# Minibinder variants against a Corynebacterium LysR substrate-binding domain-containing protein

Target, a LysR substrate-binding domain-containing protein from Corynebacterium: MKVVFSTGVQPDKWFRRFDERVPGWKIASAGADDPLPYIRAGQADVALVRLPAQGFERPADMHEVALYEEQIGVAAPKDHPVKVMDSIAFRELVDEKLMYVTPSNGWDDVGALREALQVVAANVGIAVAPRPLLRSINQRGVVHRDLLGIDATTCPRTRVALMWLTESDSDVIQDFVGICKGRTASSSRQVAKRGRGGVSKNADKGNKSGKKKTPQGARRR

Starting binder: QNSWGIDDDDYDVFFRKKEEGGKTVFIINIIAADSDNPQDLLQLGKFDKNGKLLSADGDDFDSDDYDYDIDFDETYDYLDLFILENR

Predicted complex (target, then binder):
């Protein structure tokens, strides 16, 4: 089964579960900045797509299954004070130069965001976008944090959904939908941080030579 | 597109091939073993088809918040195998 996913969507754990649980089927996947055209061209069976949280009209010929809303993040130069915070309120950043923000229609321009993050890395200003998107780009010299207290007219929220053509619906697509939905509802947990913040970012393990693991979810082709 | 996963008692590691701006990149992601939330995946590094580091784990995620050691030697050994099979 071919799955295309929006930049910043991190579906690997769902794909591993599908490959383990659905006999005779494997995921073939690719990321894209704009995944829906791949569905229209018959190049993918299902999309994991970033949508505006509000105002998106589902095409009549497609199914949509909502999965999760994305946290808004701020990207700043790596030595910015937000580096030592888990989150920051937007009112504390009102004097910063805003190099990018998710457009008012809720559709991120990933190319423009990539360019803006290079400028943020040069210590010119900040960017505001879905935090998973900032994480996936992972621009060198940039830190990102949860952004709180920004209103929807300044930065709209985004969400992730499954989308596929109604005419292409199948039992195998429904199996994948079930995997994504079953885990989101019952097993979603906040990131469980283990131990204290005193386990330093500078922790270097040195020589650890005996800890080898067989890759799981490796695809045979 | 291929991806691999390695599990540990504390975390899972994923290797992914991705196309960015017409170039192939190879990504290492990590998630807490008990998390099923895709937003909890953290990117440890992004590499080119030759294994050259393009970007590392930023200061934003993790080196301060981890209470477990990542076996980087093992992780990079698997990355090299993953690149060899998928480039």
């Amino acid at each position: 089964m071919k799955v295309v996913f929006s930049t910043g969507v991190q579906p690997d754990k769902w794909f591993r579960r599908f490959d383990e649980r659905v006999p005779g089927w494997k995921i073939a996947s690719a990321g894209a900045d704009d995944p829906l055209p791949y569905i229209r061209a018959g190049q993918a069976d299902v999309a994991l797509v970033r949508l505006p949280a509000q105002g998106f009209e589902r095409p009549a010929d497609m199914h949509e299954v909502a999965l999760y809303e994305e946290q808004i993040g701020v990207a700043a130069p790596k030595d910015h004070p937000v580096k030592v915070m888990d989150s920051i309120a937007f009112r504390e950043l009102v004097d910063e130069k805003l190099m990018y923000v998710t457009p008012s229609n809720g559709w991120d321009d990933v190319g423009a965001l990539r360019e803006a993050l290079q400028v943020v890395a040069a210590n010119v200003g900040i960017a505001v976008a879905p935090r998973p998107l900032l994480r996936s780009i992972n621009q060198r010299g940039v830190v990102h944090r949860d952004l709180l207290g920004i209103d929807a007219t300044t930065c709209p929220r985004t969400r992730v959904a499954l989308m596929w053509l109604t005419e292409s619906d199948s039992d195998v697509i429904q199996d994948f939908v079930g995997i994504c939905k079953g885990r989101t509802a019952s097993s979603s947990r906040q990131v469980a941080k283990r131990g204290r913040g005193g386990v330093s970012k500078n922790a270097d393990k040195g020589n650890k030579s005996g800890k080898k693991k067989t890759p799981q979810g490796a695809r045979r082709r | 597109q291929n991806s691999w996963g390695i599990d540990d008692d504390d975390y899972d590691v994923f290797f992914r091939k991705k196309e960015e701006g017409g170039k192939t990149v190879f990504i290492i992601n990590i998630i807490a073993a008990d998390s099923d939330n895709p937003q909890d995946l953290l990117q440890l590094g992004k590499f080119d088809k030759n294994g050259k580091l393009l970007s590392a784990d930023g200061d934003d995620f993790d080196s301060d918040d981890y209470d477990y050691d990542i076996d980087f030697d093992e992780t990079y050994d698997y990355l090299d195998l993953f690149i060899l099979e998928n480039r």

The structures and binding effects described here, however plausible, were computed rather than measured.

## Binder loops at positions 39, 60 and 8

The first candidate changed binder Gln39 to Asp and Asp60 to Phe, and predicted affinity was far lower than for the starting design. Gln39 had rested against target Tyr68 and Pro132 and hydrogen-bonded to the backbone of target Glu69 and Gln71, while Asp60 had bonded to target His144. The variant could not be placed reliably, so its contacts were unknown and neither change could be singled out. The starting design remained the template, the best design so far and the basis for the next comparison.

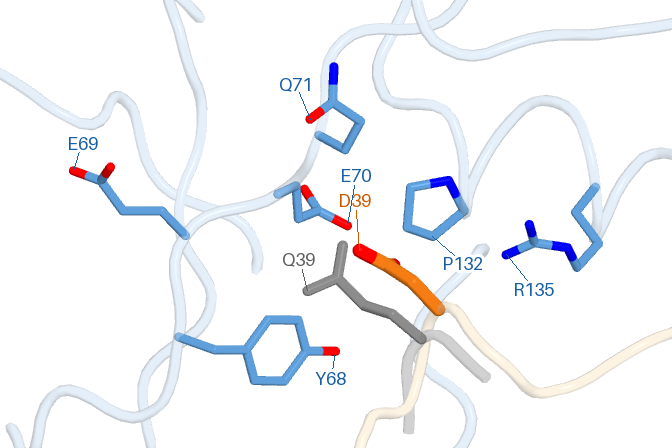
Binder Gln39 to Asp, overlaid on the template's pose near target Tyr68, Glu69, Gln71 and Pro132, with the old side chain gray, the new one orange and target residues blue. These views use one predicted model apiece and draw its polar contacts as dashes; only those that persist from model to model count as bonds in the text.

Changing binder Asp8 to Leu and Tyr76 to Leu gave a predicted gain. Leu8 gave up a salt bridge to target Lys213, and neither residue at helix position 76 held a steady target contact. The binder shifted, adding backbone hydrogen bonds from its Ala32 and Asp36 to target Lys13 and Trp14 while losing some other contacts. The changed residues' own contacts did not explain the result. Both leucines entered the template.

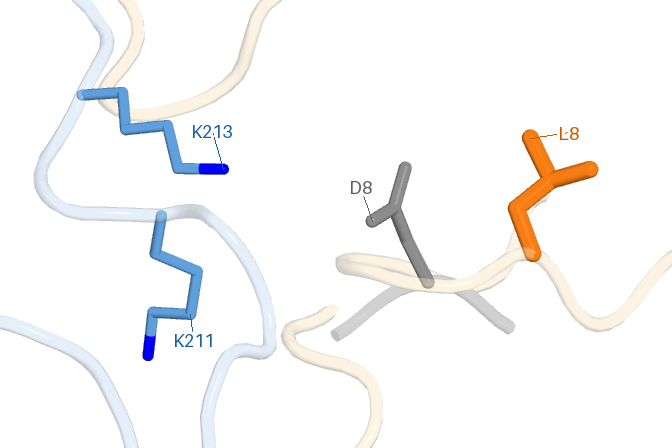
Binder Asp8 to Leu, with target Lys211 and Lys213.

## The binder's second strand and the target helix around Lys13

With binder Asp12 changed to Glu and Lys18 to Gln, computed binding went up. Asp12 had formed a salt bridge with target Lys13, whereas the longer Glu12 lay against that lysine and paired with target Arg16 and Arg17 as well. Gln18 removed a positive charge from near target Arg114. Longer reach and reduced repulsion may both have helped, and both changes were carried forward.

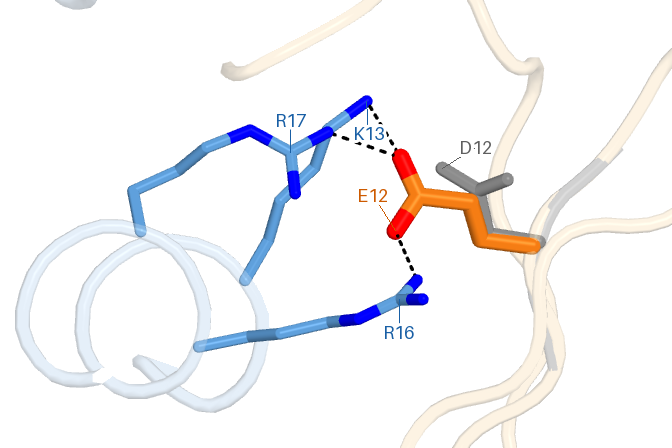
Binder Asp12 to Glu beside target Lys13, Arg16 and Arg17, with the earlier binder overlaid on the candidate's pose.

Binder Arg16 to Tyr was predicted to be severely damaging. The arginine had both leaned on target Phe5 and formed a salt bridge with target Asp12. Tyrosine kept only the Phe5 contact, and binder Asn2 and Ser3 lost their hydrogen bonds to the target. This suggested that the site needed a positive charge as well as bulk, and the template kept Arg16.

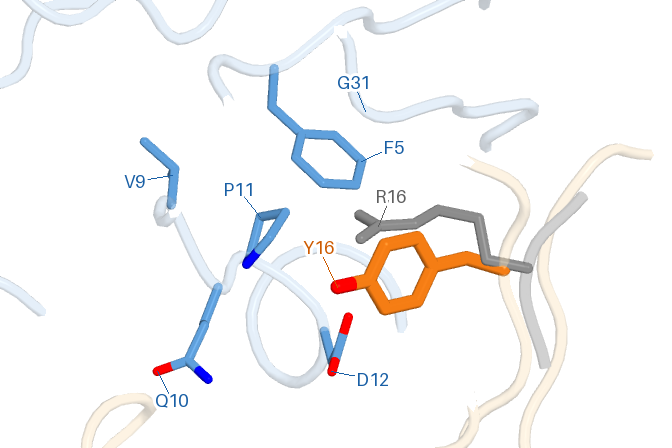
Binder Arg16 to Tyr, with target Phe5, Gln10, Asp12 and Gly31.

The next candidate combined binder Arg16 to Phe with Ala32 to Thr, for a large predicted loss. Like tyrosine, phenylalanine met target Phe5 but offered no charge to target Asp12. Binder position 32 only grazed target Lys13 before and after. The missing salt bridge was the likelier cause, although Thr32 was not tested alone. Neither change was kept.

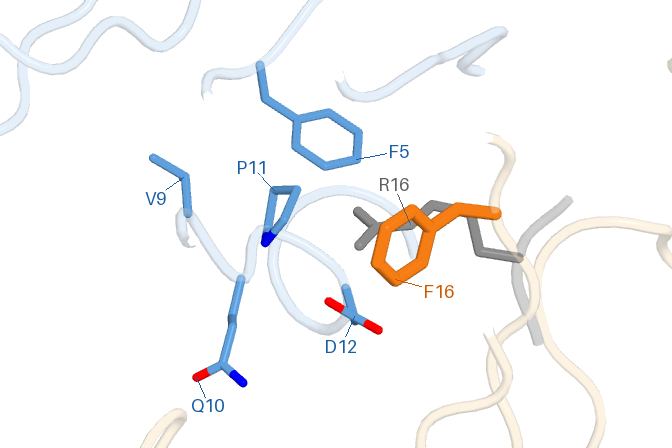
Binder Arg16 to Phe, with target Phe5, Val9, Pro11 and Asp12.

## Outer loops and the binder's fourth strand

Binder Asp65 to Glu left predicted affinity about the same. The loop aspartate had only brushed target Lys205, and the glutamate found no lasting partner. Lengthening an acid apparently achieved little where it formed no new salt bridge. The template was unchanged.

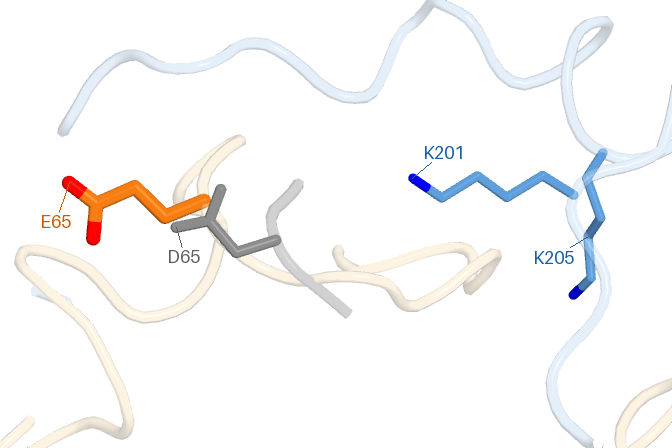
Binder Asp65 to Glu, with target Lys201 and Lys205.

Binder Lys46 to Leu, together with Asp64 to Leu, was predicted to impair binding. Lys46 had donated hydrogen bonds to the backbone of target Ser136 and Ile137, while Leu46 made only a glancing contact with target Asn138. Position 64 had no stable target contact in either form. Lost hydrogen bonds or a hydrophobic residue in a polar loop could have contributed, and the pair was dropped.

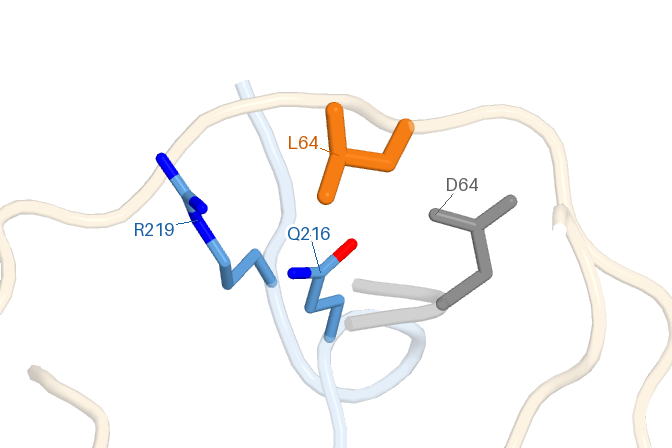
Binder Asp64 to Leu near target Gln216 and Arg219, with the earlier binder overlaid on the candidate's pose.

Changing binder Ala33 to Gln was predicted to be tolerated, with no clear gain. Both residues hydrogen-bonded to target Lys13 through their backbone, which probably explained why the side chain mattered little. Ala33 stayed.

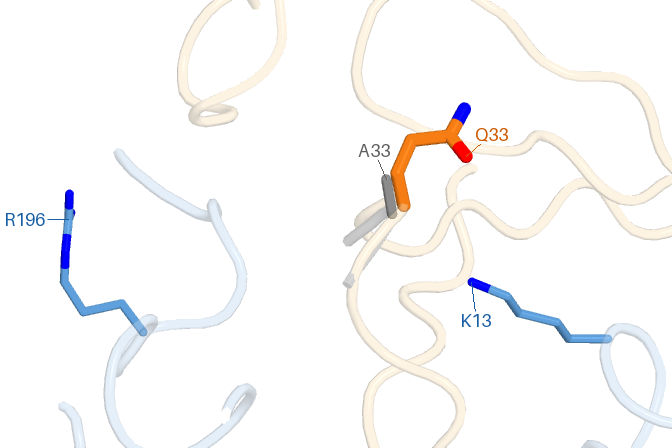
Binder Ala33 to Gln, with target Lys13 and Arg196.

After binder Lys46 was changed to Trp, computed binding held roughly level. Tryptophan traded the hydrogen bonds to the target backbone for packing against target Asn138, and binder Gln43 moved from that asparagine to target Arg135. The lysine's bonds thus seemed dispensable when a large ring supplied another contact. The template retained Lys46.

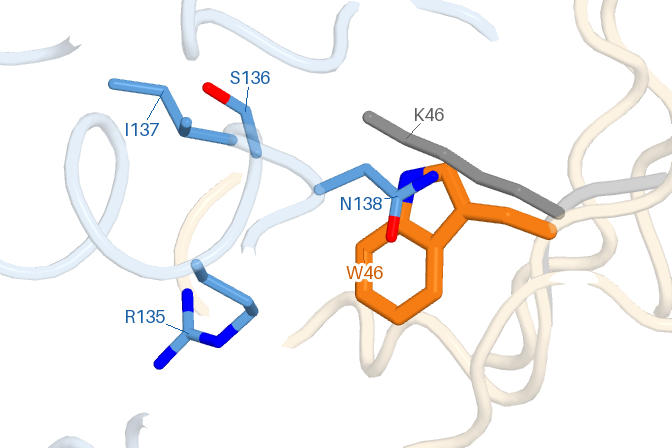
Binder Lys46 to Trp, with target Arg135, Ser136, Ile137 and Asn138.

## The binder loop facing target Tyr68 and Gln10

Binder Gln39 to Asp, this time alone, lowered predicted affinity. Aspartate still touched target Tyr68 but lost target Pro132 and the hydrogen bonds to the backbone of target Glu69 and Gln71. It is shorter than glutamine and lacks the amide's hydrogen bond donor, and its charge may also have been unwelcome beside target Glu69 and Glu70. Gln39 was retained.

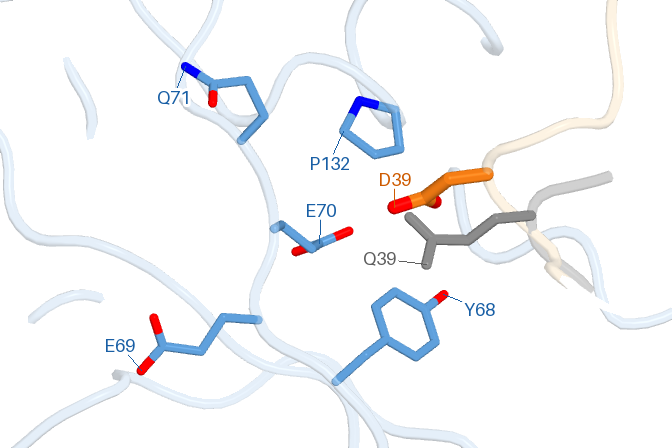
Binder Gln39 to Asp, with target Tyr68, Glu69, Glu70, Gln71 and Pro132.

Binder Leu41 to Thr was predicted to be advantageous. Both side chains sat against target Gln10, but with threonine the binder settled differently: its Pro38 also reached target Gln10, its Gln39 met target Glu70, and its Arg16 hydrogen-bonded to target Ser29. The smaller, more polar residue may have let its neighbors fit more closely. Thr41 joined the template.

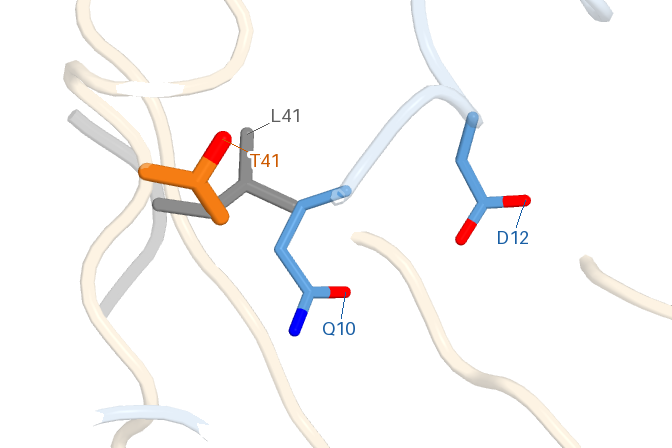
Binder Leu41 to Thr, with target Gln10 and Asp12.

## The target helix face from Asp12 to Arg16

When binder Glu12 was changed to Arg and Asp34 to Asn, computed binding went down sharply. Glu12 had formed salt bridges with target Lys13 and Arg16 in this template, and arginine replaced them with a like charge beside target Arg16. Position 34 had only marginal contact with target Lys13 either way. Charge reversal was the more plausible cause, though it was not isolated, and neither change was adopted.

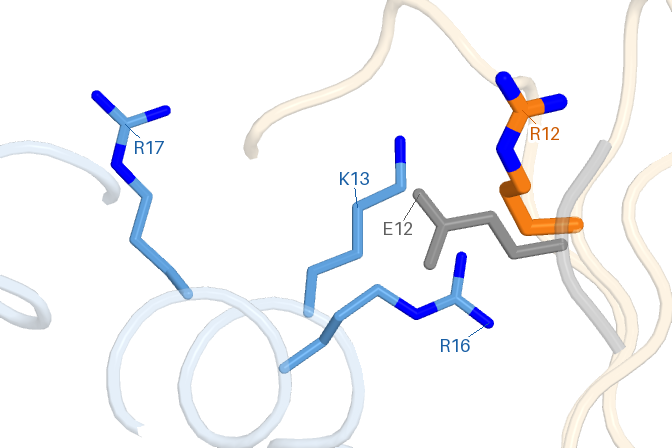
Binder Glu12 to Arg, with target Lys13, Arg16 and Arg17.

A candidate carrying binder Phe14 to Val and Leu76 to Val had much lower predicted affinity. The phenylalanine ring had spanned target Asp12, Lys13 and Arg16, whereas valine reached only the aspartate. Leu76 lay against target Arg219 in this template, a contact that Val76 lacked. The binder took up a different pose, perhaps because the smaller side chains covered too little surface to hold it. Both changes were set aside.

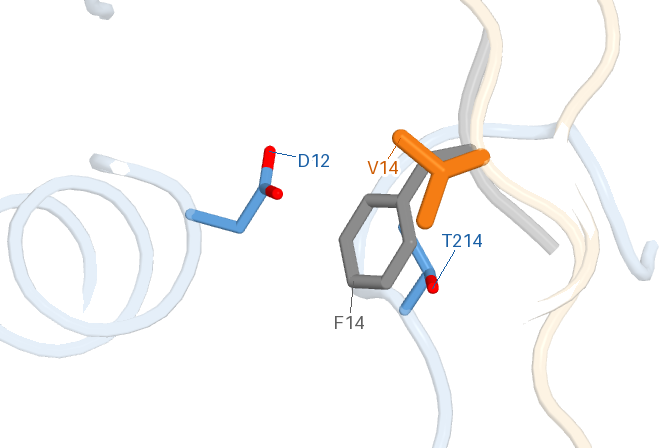
Binder Phe14 to Val near target Asp12 and Thr214, with the earlier binder overlaid on the candidate's pose.

## Polar contacts across the interface

Binder Lys46 to Gln with Tyr66 to Arg made little difference to predicted affinity. Glutamine preserved the hydrogen bonds to the backbone of target Ser136 and Ile137 without placing a positive charge near target Arg114. Position 66 engaged the target in neither form. A neutral donor appeared to serve about as well as lysine, and the template stayed as it was.

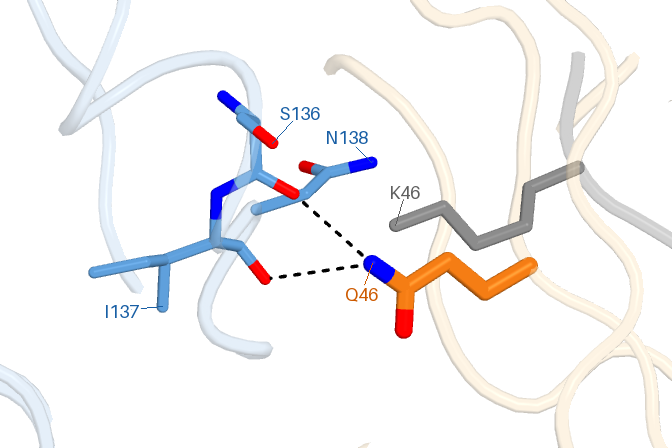
Binder Lys46 to Gln, with target Ser136, Ile137 and Asn138.

Changing binder Asn2 to Arg and Gln39 to His produced a predicted loss. Arg2 lost the asparagine's packing and hydrogen bond at target Ser29. His39, like Asp39 earlier, kept only target Tyr68, which suggested that glutamine's length and flexible amide suited the target backbone at Glu69 and Gln71. Either change could have contributed, and neither was carried forward.

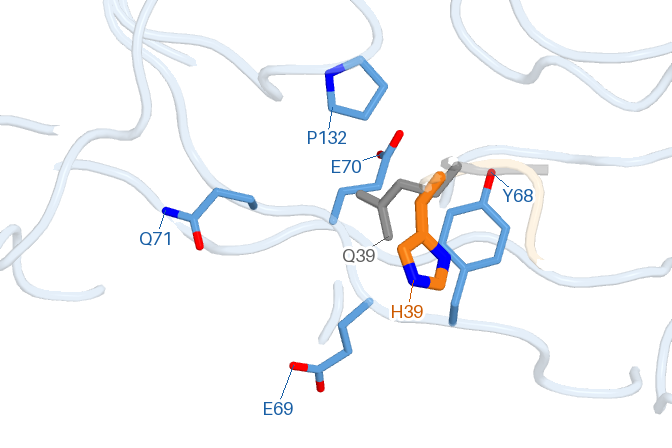
Binder Gln39 to His, with target Tyr68, Glu69, Gln71 and Pro132.

Binder Arg16 to Asn, paired with Ile70 to Phe, was predicted to impair binding. Asparagine hydrogen-bonded to target Asp12 but gave up the salt bridge and the contacts with target Phe5 and Ser29. Position 70 made no persistent target contact before or after. A short, neutral side chain seemed to do only part of arginine's job, and the template took neither change.

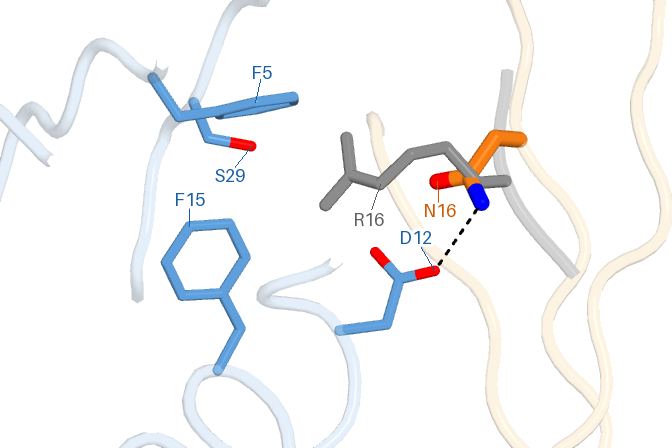
Binder Arg16 to Asn, with target Phe5, Asp12, Phe15 and Ser29.

With binder Gln43 changed to Val and Lys46 to His, predicted affinity fell steeply. Gln43 had hydrogen-bonded to target Asn138 and the backbone of target Ser136; valine has no polar side-chain group and held no contact. His46 still bonded to target Ser136 and lay against target Asn138. Since position 46 had accepted Trp and Gln, losing Gln43 was the likelier cause, though this was not tested separately. The pair was not adopted.

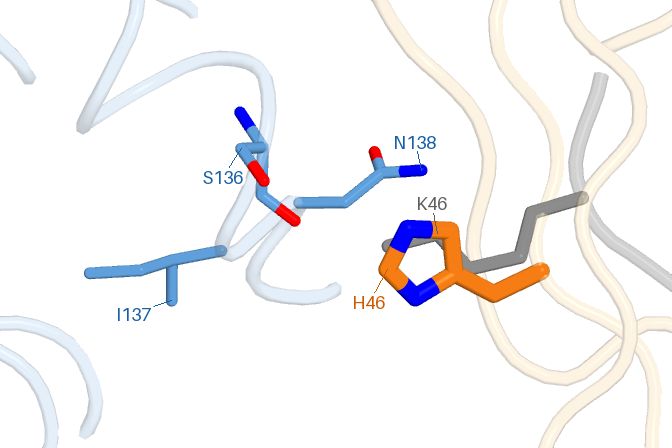
Binder Lys46 to His, with target Ser136, Ile137 and Asn138.

## The whole interface

The best design overall was the template completed by Leu41 to Thr, which also carried Asp8 to Leu, Asp12 to Glu, Lys18 to Gln and Tyr76 to Leu. Its predicted affinity was far higher than that of the starting design, and its interface was modelled with confidence.

Best design: QNSWGIDLDDYEVFFRKQEEGGKTVFIINIIAADSDNPQDTLQLGKFDKNGKLLSADGDDFDSDDYDYDIDFDETLDYLDLFILENR

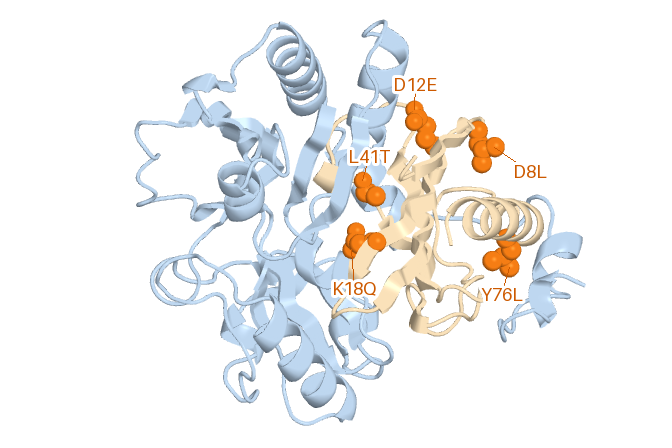
The final complex, with the target pale blue, the binder pale orange and the side chains that differ from the start as orange spheres.

The predictions favored a binder strand that matched the target helix in both charge and shape. That meant a long acid at binder position 12 for target Lys13 and Arg16, a broad aromatic ring at position 14 across the helix, and arginine at position 16 to join target Asp12 and Phe5. Of these, only the arginine was tested by a single change.

In the binder loop, the predictions favored glutamine at position 39, reaching the target backbone at Glu69 and Gln71, and the small, polar threonine over leucine at position 41. Near target Ser136 and Asn138, a hydrogen-bonding glutamine appeared preferable at binder position 43. Binder position 46 accepted Lys, Gln or Trp, and positions 33 and 65 tolerated the changes tried.

The changes to avoid in the binder, on these predictions, were removing the charge at position 16 and replacing Gln39 with a residue that missed its hydrogen bonds. Paired changes also argued against a positive charge at position 12 and against valine at position 14 or 43.